# Editing an antibody Fv against an NlpC/P60 domain

A leucine on the target's N-terminal helix lies within reach of both antibody chains. It shares that helix with a tyrosine, a lysine, a phenylalanine and a glutamine, and nearby strands and loops complete the site. The target is an NlpC/P60 domain-containing protein from the Terrabacteria group, and the binder is an Fv with a heavy chain (HC) and a light chain (LC). All structures and binding outcomes here are computational predictions, not measured results.

Target sequence: MDYLKYFQNQKYELGKYDCWTFIQDVYKTERNITLPDVPVFNETNEGYLKSNIRHVQQSKPVRGSLVFVRTKEYNHVGYAISESEYMHKTSKTGVVISRIPKNAEFFEILS

Starting Fv: VH: EVQLVESGGGLVQPGGSLRLSCAASGFTYDEQFMTWVRQAPGKGLEWVSVILGSTYTYYADSVKGRFTISRHNSKNTLFLQMNSLRAEDTAVYYCARGESPLGFEVWGQGTTVTVSS VL: DIQMTQSPSSLSASVGDRVTITCRASQSTNNFMNWYQQKPGKAPKLLIFAPEPDYTGAPSRFSGSGSGTDFTLTISSLQPEDFATYYCQQFNDSSGFTFGQGTKLEIK

Here is the predicted structure of the unmutated complex.
């Protein structure tokens, strides 16, 4: 699996080039799954996403899991590349690989 | 602030092995990616290898199968294990890092590897 | 593999001159080419980071331009400290990181 291609475009703009639109690109590219648009990914979007995306909750991540992370101010998503690391996009770093946070939730996304 | 210090270079015979280390300070390793770039005497820069996080590694064709990049995040150390060394591997080896993988903003001073009979 | 061809391979110029160095990639990538400066006996220094040109804090006389396969580093008014070798660098997902062969800039 060659993840280097995702690092070529580092622009970040909420609603256009953010953590969710990055995940849409990854799932379309790697899994041929079209995830729904949201106006702005934030804490109020969790229920919408869970209602509009076919999924199975997982107790631990595997490669390809959606990684969902809560923060005080917003929700964050990424793509697990292993049981310990995930690829995600942030306003500070652009696309980066980080250790999966202990408080993350995991989902298998179904087509 | 962010500093990289390479070590482990030296003189080695063709077919031999050498392990380079790069000690890093001033940043969190799991939010960065690290690379090795080499420069043969009087020549230009040549990318050698990159590691993304701790699990995904990429290599230039010239070293694939002979070199292994790895990192120890708890010790902020990057390694390059070099096996089956050849004369054309003679170079100064730099470690470098980027917050964005597209460019490398922090470089070490380099460590010299000489492969000679 | 992507090849990067720099022109010229060496260049002599006077303080105050406008200098251009070109880099041609064998395959197009998304809109950027990084540039590095290396002085003799020193590690390379990231000079132009195309995604965020202000990222490096390079002097305003340095600028990068171009798209597709053709890219240019311009020094608008050459200074004595600009004596160095310059490398273009591109990232591509099929070949990784590729540097040009370098352009040696000598000050007259």
């Amino acid at each position: 699996m060659d993840y280097l291609k995702y690092f070529q475009n580092q622009k970040y703009e909420l609603g256009k080039y953010d953590c969710w639109t990055f995940i849409q690109d990854v799932y379309k590219t790697e899994r041929n799954i079209t995830l729904p648009d949201v106006p702005v990914f934030n804490e109020t979007n969790e229920g919408y996403l869970k209602s509009n995306i076919r999924h199975v909750q997982q107790s631990k991540p595997v490669r390809g899991s959606l990684v969902f992370v809560r923060t005080k101010e917003y929700n964050h998503v990424g793509y697990a590349i292993s049981e310990s690391e995930y690829m995600h996009k942030t306003s500070k770093t652009g696309v980066v690989i980080s250790r999966i946070p202990k408080n993350a939730e995991f989902f298998e996304i179904l087509s | 602030e962010v500093q990289l210090v390479e070590s482990g270079g030296g003189l080695v015979q063709p077919g031999g092995s050498l392990r380079l280390s790069c000690a890093a300070s001033g940043f969190t390793y799991d939010e960065q990616f690290m690379t090795w770039v080499r420069q043969a005497p009087g020549k230009g820069l040549e990318w050698v290898s990159v590691i993304l996080g701790s699990t995904y590694t990429y290599y230039a064709d010239s070293v694939k199968g002979r070199f292994t990049i790895s990192r120890h995040n708890s010790k902020n150390t990057l390694f390059l294990q070099m096996n089956s060394l050849r004369a054309e591997d003679t170079a100064v080896y730099y470690c470098a890092r980027g917050e964005s993988p597209l460019g490398f903003e922090v470089w070490g001073q380099g460590t010299t590897v000489t492969v000679s009979s | 593999d992507i090849q990067m061809t720099q022109s010229p391979s060496s260049l002599s110029a006077s303080v105050g001159d406008r200098v251009t160095i070109t880099c041609r990639a064998s395959q197009s990538t998304n809109n950027f080419m990084n540039w590095y400066q290396q002085k003799p006996g020193k590690a390379p220094k990231l000079l132009i980071f195309a995604p965020e040109p202000d990222y490096t804090g390079a002097p305003s006389r340095f600028s990068g331009s171009g798209s597709g396969t053709d890219f240019t580093l311009t020094i608008s008014s050459l200074q004595p400290e600009d004596f160095a070798t310059y490398y273009c660098q591109q990232f591509n997902d099929s070949s990784g990181f590729t540097f040009g062969q370098g352009t040696k800039l000598e000050i007259k």

Numbering runs sequentially along each chain, and residues without an HC or LC label belong to the target. At the outset, HC Leu52 rests against Leu4, Phe7 and Ile97, HC Pro101 against Phe7, and LC Phe91 against Leu4 and Gln8. Each variant is compared with the baseline, the best design up to that point.

## 1. HC Y58N and LC F91G

HC Y58N with LC F91G is expected to reduce affinity. In the baseline, HC Tyr58 of CDR-H2 packs against Asp2 and Leu4 and hydrogen-bonds to Asp2 and the Tyr3 backbone, while LC Phe91 of CDR-L3 covers Leu4 and Gln8. The variant has no reliable pose. Removing both rings plausibly uncovers Leu4, though the two effects cannot be separated.

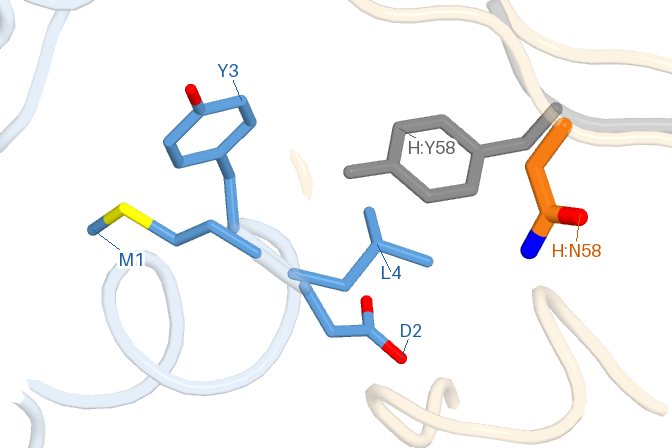
HC Y58N beside target Asp2, Tyr3 and Leu4, with the old side chain gray, the new one orange and the target's residues blue. Each close-up shows one of several predicted models, with close polar atoms joined by dashes; only those that persist from model to model count as bonds in the text.

## 2. HC Y56W and HC L102I

Pairing HC Y56W with HC L102I ranks worse. HC Tyr56 of CDR-H2 lies against Tyr3 and Ile81 and hydrogen-bonds to the Ile81 backbone; HC Leu102 of CDR-H3 only grazes Phe7, Gln8 and Gln10. The model cannot place this variant with confidence. Tryptophan adds bulk and lacks the hydroxyl, and isoleucine branches closer to the backbone, so either could spoil the fit.

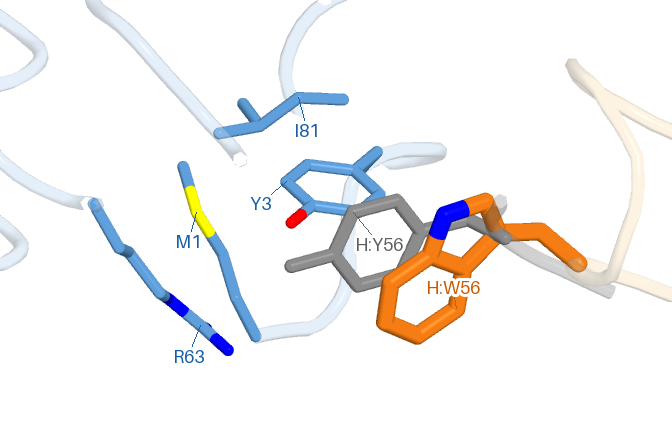
HC Y56W with target Met1, Tyr3, Arg63 and Ile81.

## 3. HC S54V and LC D93F

With HC S54V and LC D93F, the Fv is less likely to bind, by the model. HC Ser54 of CDR-H2 hydrogen-bonds to Glu85 through both backbone and side chain, and LC Asp93 of CDR-L3 sits against Lys5. No dependable pose emerges. Both edits put a hydrophobic group opposite a charge, a probable mismatch, but neither is isolated.

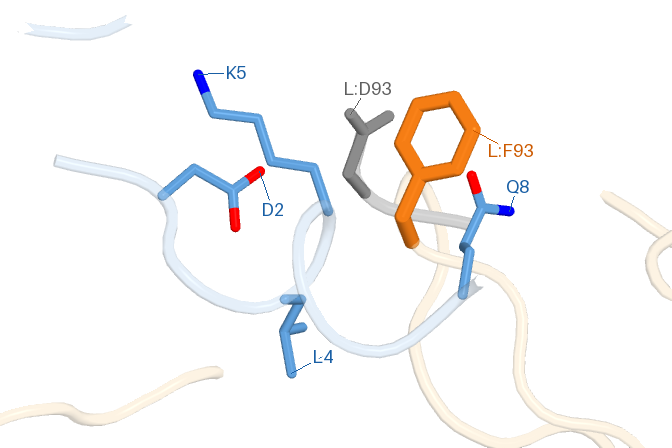
LC D93F with target Asp2, Leu4, Lys5 and Gln8.

## 4. HC G53I and HC Y58N

Combining HC G53I with HC Y58N is predicted to diminish binding. HC Gly53 of CDR-H2 just brushes Glu85 and Ile97, while HC Tyr58 engages Asp2, Tyr3 and Leu4. The new pose is uncertain. Isoleucine may crowd the loop, and asparagine offers Leu4 little nonpolar surface; either or both could be responsible.

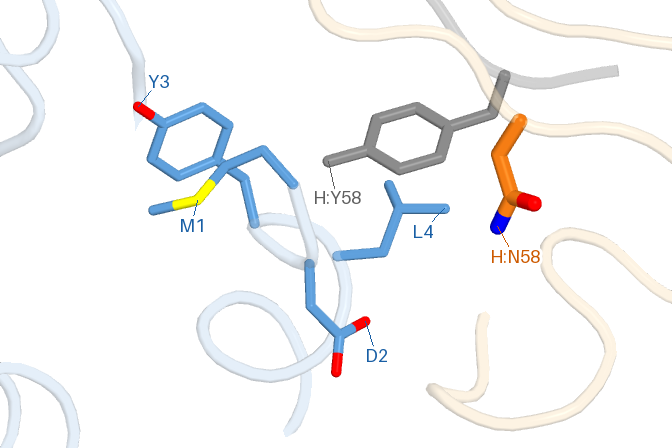
HC Y58N with target Met1, Asp2, Tyr3 and Leu4.

## 5. HC G53R

On its own, HC G53R is predicted to be damaging. With the glycine lying near Glu85, an arginine could in principle form a salt bridge, yet the model settles on no convincing complex. Perhaps there is no room for a side chain, or the loop needs a backbone conformation that only glycine adopts easily.

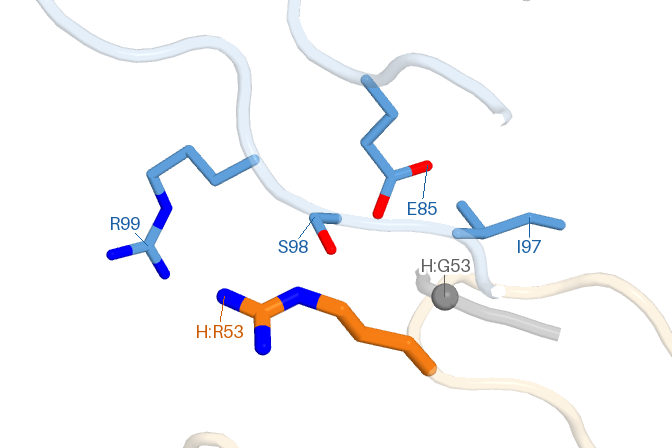
HC G53R with target Glu85, Ile97, Ser98 and Arg99.

## 6. HC Y58I

HC Y58I is expected to enhance affinity, and it becomes the baseline. Isoleucine gives up the tyrosine's contacts with Asp2 and the Tyr3 backbone but keeps the packing against Leu4.

The neighbors rearrange too. HC Tyr56 trades its hydrogen bond to the Ile81 backbone for one to the Tyr3 backbone. HC Ser54 loses its side-chain bond to Glu85, while HC Thr55 now packs against that glutamate and LC Asn30 against Gln8. A compact hydrophobe seems to cover Leu4 adequately while letting CDR-H2 reseat.

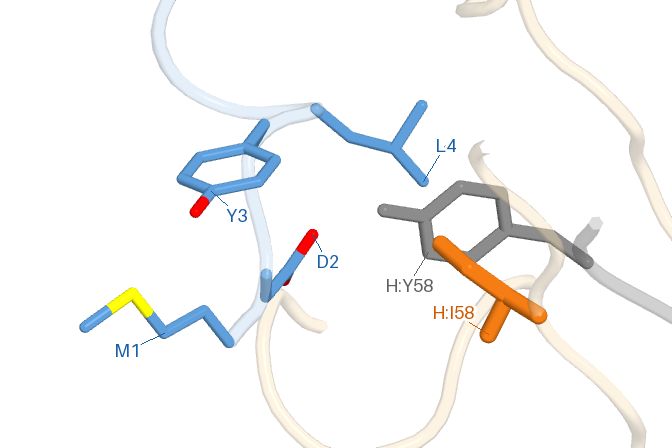
HC Y58I with target Met1, Asp2, Tyr3 and Leu4.

## 7. HC I58G

HC I58G ranks far worse. The isoleucine's contact is with Leu4, and glycine has no side chain to supply it; the variant cannot be confidently docked. Taken with Y58I, this suggests that HC position 58 can do without the tyrosine's hydrogen bonds but needs nonpolar bulk.

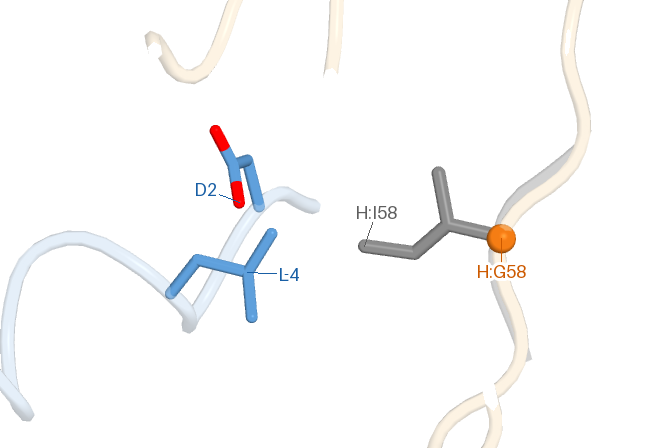
HC I58G, laid onto the baseline pose, with target Asp2 and Leu4.

## 8. LC N30S and LC D93R

Together, LC N30S and LC D93R are predicted to diminish binding sharply. LC Asn30 of CDR-L1 packs against Gln8 and hydrogen-bonds to it, and LC Asp93 lies against the like-charged Asp2. Arginine might seem to relieve that repulsion, but it also brings positive charge near Lys5, and serine may fall short of Gln8. With two edits and no trustworthy pose, the cause stays open.

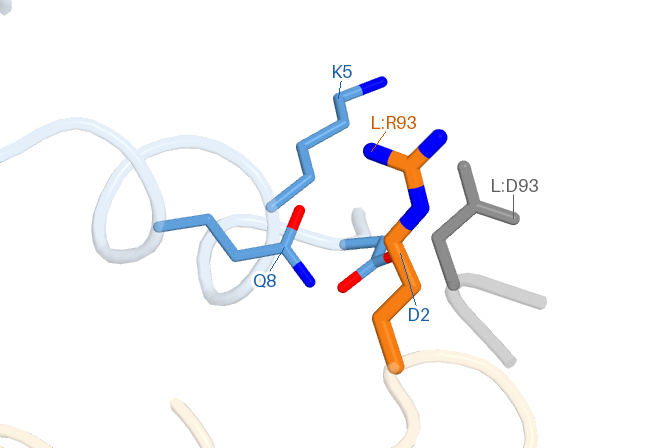
LC D93R with target Asp2, Lys5 and Gln8.

## 9. HC G53F

The model finds HC G53F much less likely to bind. Glycine's faint contact with Glu85 and Ile97 might suggest a gap to fill, but the ring yields no credible pose. Since both a charged and an aromatic replacement rank lower, space or backbone geometry is a likelier explanation than polarity.

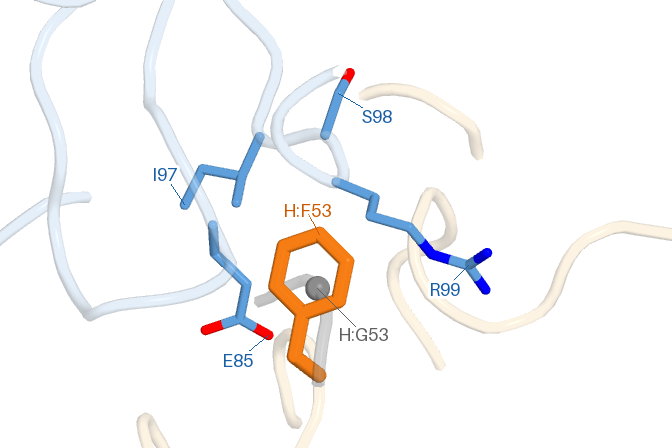
HC G53F with target Glu85, Ile97, Ser98 and Arg99.

## 10. HC Y56N

HC Y56N is expected to reduce affinity greatly. In this baseline, HC Tyr56 packs against Tyr3 and Ile97 and hydrogen-bonds to the backbone of Met1 and Tyr3. The variant's placement is unresolved. Asparagine can make hydrogen bonds, but probably lacks the reach and flat surface that let tyrosine do both jobs.

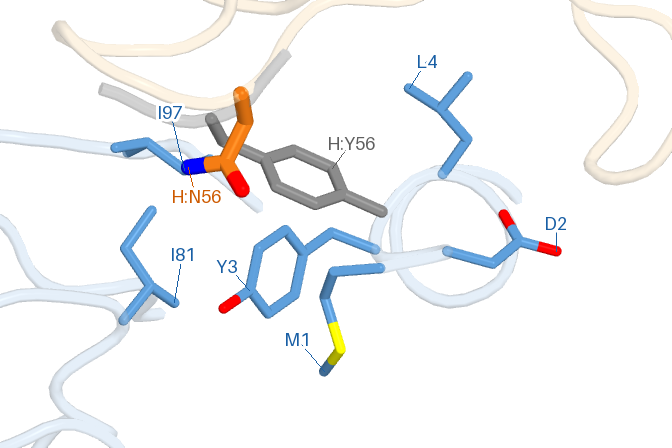
HC Y56N with target Met1, Tyr3, Ile81 and Ile97.

## 11. HC D30S and HC F33A

HC D30S plus HC F33A is predicted to be advantageous, and both edits are carried forward. Neither CDR-H1 position holds a steady target contact before or after. Between them, HC Glu31 begins to pack against Val96, while LC Asn30 stops packing against Gln8. Shedding a charge and a bulky ring may let the loop shift, but the contacts do not really explain the gain or assign it to either edit.

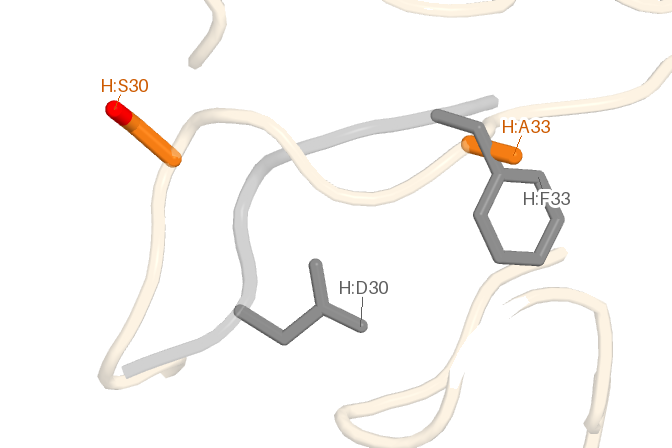
HC D30S and HC F33A, with the old binder laid onto the new pose and no target residue near enough to draw.

## 12. HC G53N and LC P51V

A variant carrying HC G53N and LC P51V ranks much worse. HC Gly53 still skims Glu85 and Ile97, and LC Pro51 of CDR-L2 packs against Gln8. The model offers no firm pose. The result fits the earlier sensitivity of the glycine, but losing proline's backbone restraint could matter as well.

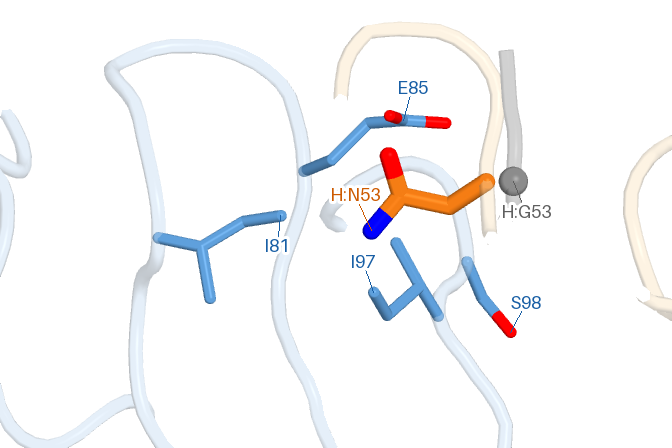
HC G53N, laid onto the baseline pose, with target Ile81, Glu85, Ile97 and Ser98.

## 13. HC Q32Y

HC Q32Y is predicted to boost binding and joins the baseline. Neither glutamine nor tyrosine makes a lasting contact with the target from this CDR-H1 position. The change shows up next door, where HC Glu31 leaves Val96 and forms a salt bridge with Lys92. The ring may brace the loop so that the carboxylate meets a better-suited partner.

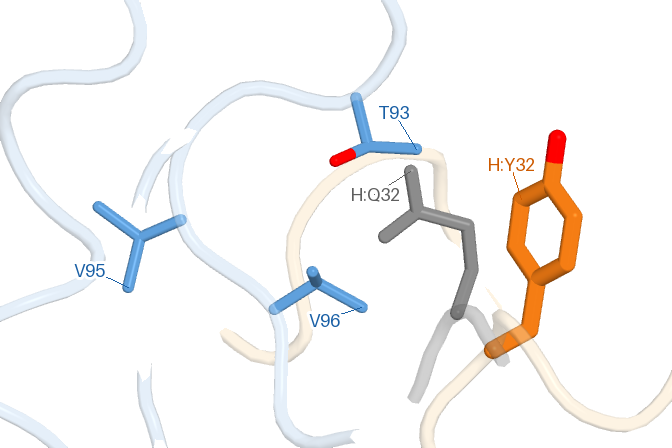
HC Q32Y with target Thr93, Val95 and Val96.

## 14. LC D93R

Taken alone, LC D93R is predicted to be severely damaging. By now LC Asp93 packs against Asp2 and Lys5, forms a salt bridge with Lys5, and hydrogen-bonds to the backbone of Leu4 and Lys5. Arginine retains only the packing against Asp2. A short carboxylate suits the free backbone NH groups at the start of a helix, and this, with the salt bridge, apparently outweighs repulsion from Asp2.

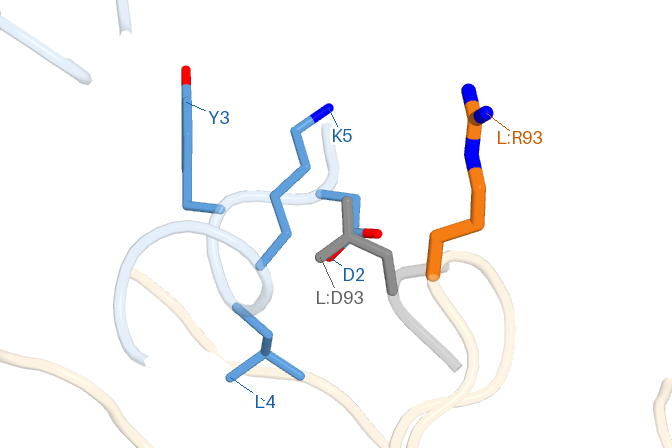
LC D93R with target Asp2, Tyr3, Leu4 and Lys5.

## 15. HC S100G

HC S100G is expected to lower affinity. The CDR-H3 serine makes only glancing contact with Phe7, and the glycine equally faint contact with Gln10. The clearer losses are on the other chain, where LC Asp93 gives up its Lys5 salt bridge and its bond to the Leu4 backbone. A more flexible CDR-H3 may alter how the whole Fv sits.

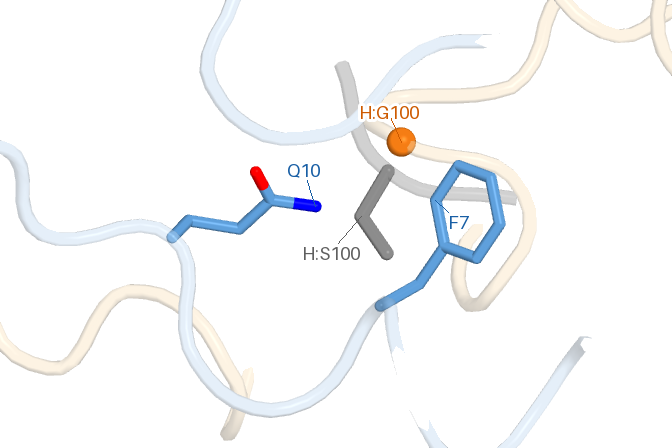
HC S100G with target Phe7 and Gln10.

## 16. HC L102Y

HC L102Y ranks far below the baseline. Like the leucine, tyrosine packs against Leu4, Phe7 and Gln8, and it adds a hydrogen bond to the Leu4 backbone; HC Pro101 also reaches Leu4. However, LC Asp93 loses its packing against Asp2 and its bonds to the Leu4 and Lys5 backbone. The larger ring probably shifts the helix relative to CDR-L3, costing more than it gains locally.

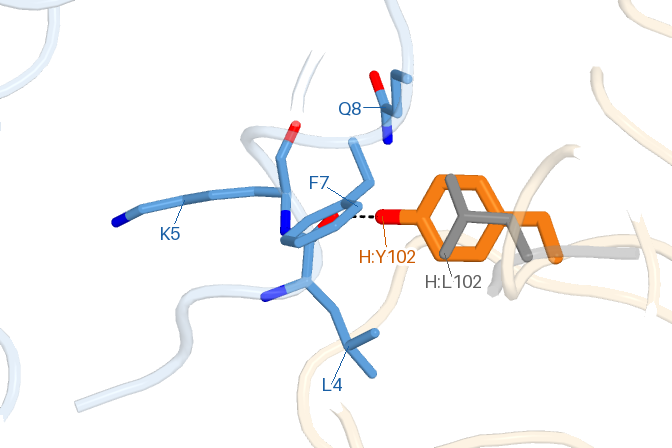
HC L102Y with target Leu4, Lys5, Phe7 and Gln8.

## The resulting design

The best design is variant 13, which carries HC D30S, Q32Y, F33A and Y58I with an unchanged LC. It ranks far better than the start, although its predicted interface is only moderately confident.

Final Fv: VH: EVQLVESGGGLVQPGGSLRLSCAASGFTYSEYAMTWVRQAPGKGLEWVSVILGSTYTIYADSVKGRFTISRHNSKNTLFLQMNSLRAEDTAVYYCARGESPLGFEVWGQGTTVTVSS VL: DIQMTQSPSSLSASVGDRVTITCRASQSTNNFMNWYQQKPGKAPKLLIFAPEPDYTGAPSRFSGSGSGTDFTLTISSLQPEDFATYYCQQFNDSSGFTFGQGTKLEIK

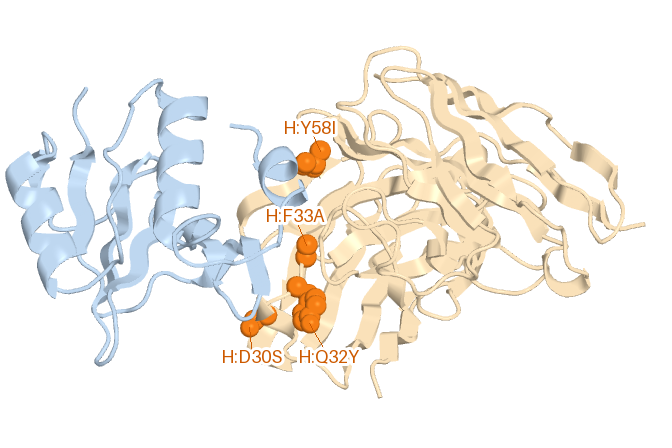
The whole final complex, with the target pale blue, the binder pale orange and side chains that differ from the start as orange spheres.

## What this target wants

The predictions favor a close-fitting hydrophobic cover for Leu4 and Phe7. HC Leu52 and Leu102 touch both, HC Pro101 meets Phe7, and HC Ile58, LC Phe91 and LC Phe97 surround Leu4. Isoleucine is preferred to tyrosine or glycine at HC 58, and leucine to tyrosine at HC 102.

Around that core, they favor well-placed polar groups: aspartate at LC 93 for Lys5 and the helix backbone, and tyrosine at HC 56 for the Met1 and Tyr3 backbone. HC Ser54 and Thr55 hydrogen-bond to Glu85, and HC Glu31 pairs with Lys92, though none of these is tested singly. CDR-H1 appears to help indirectly, with tyrosine at HC 32 and the serine and alanine pair at HC 30 and 33.

The predictions argue against adding a side chain at HC Gly53, shrinking HC Tyr56, putting glycine at HC 100 or reversing the charge of LC Asp93. They also disfavor new contacts that come at the expense of that aspartate's hold on the helix.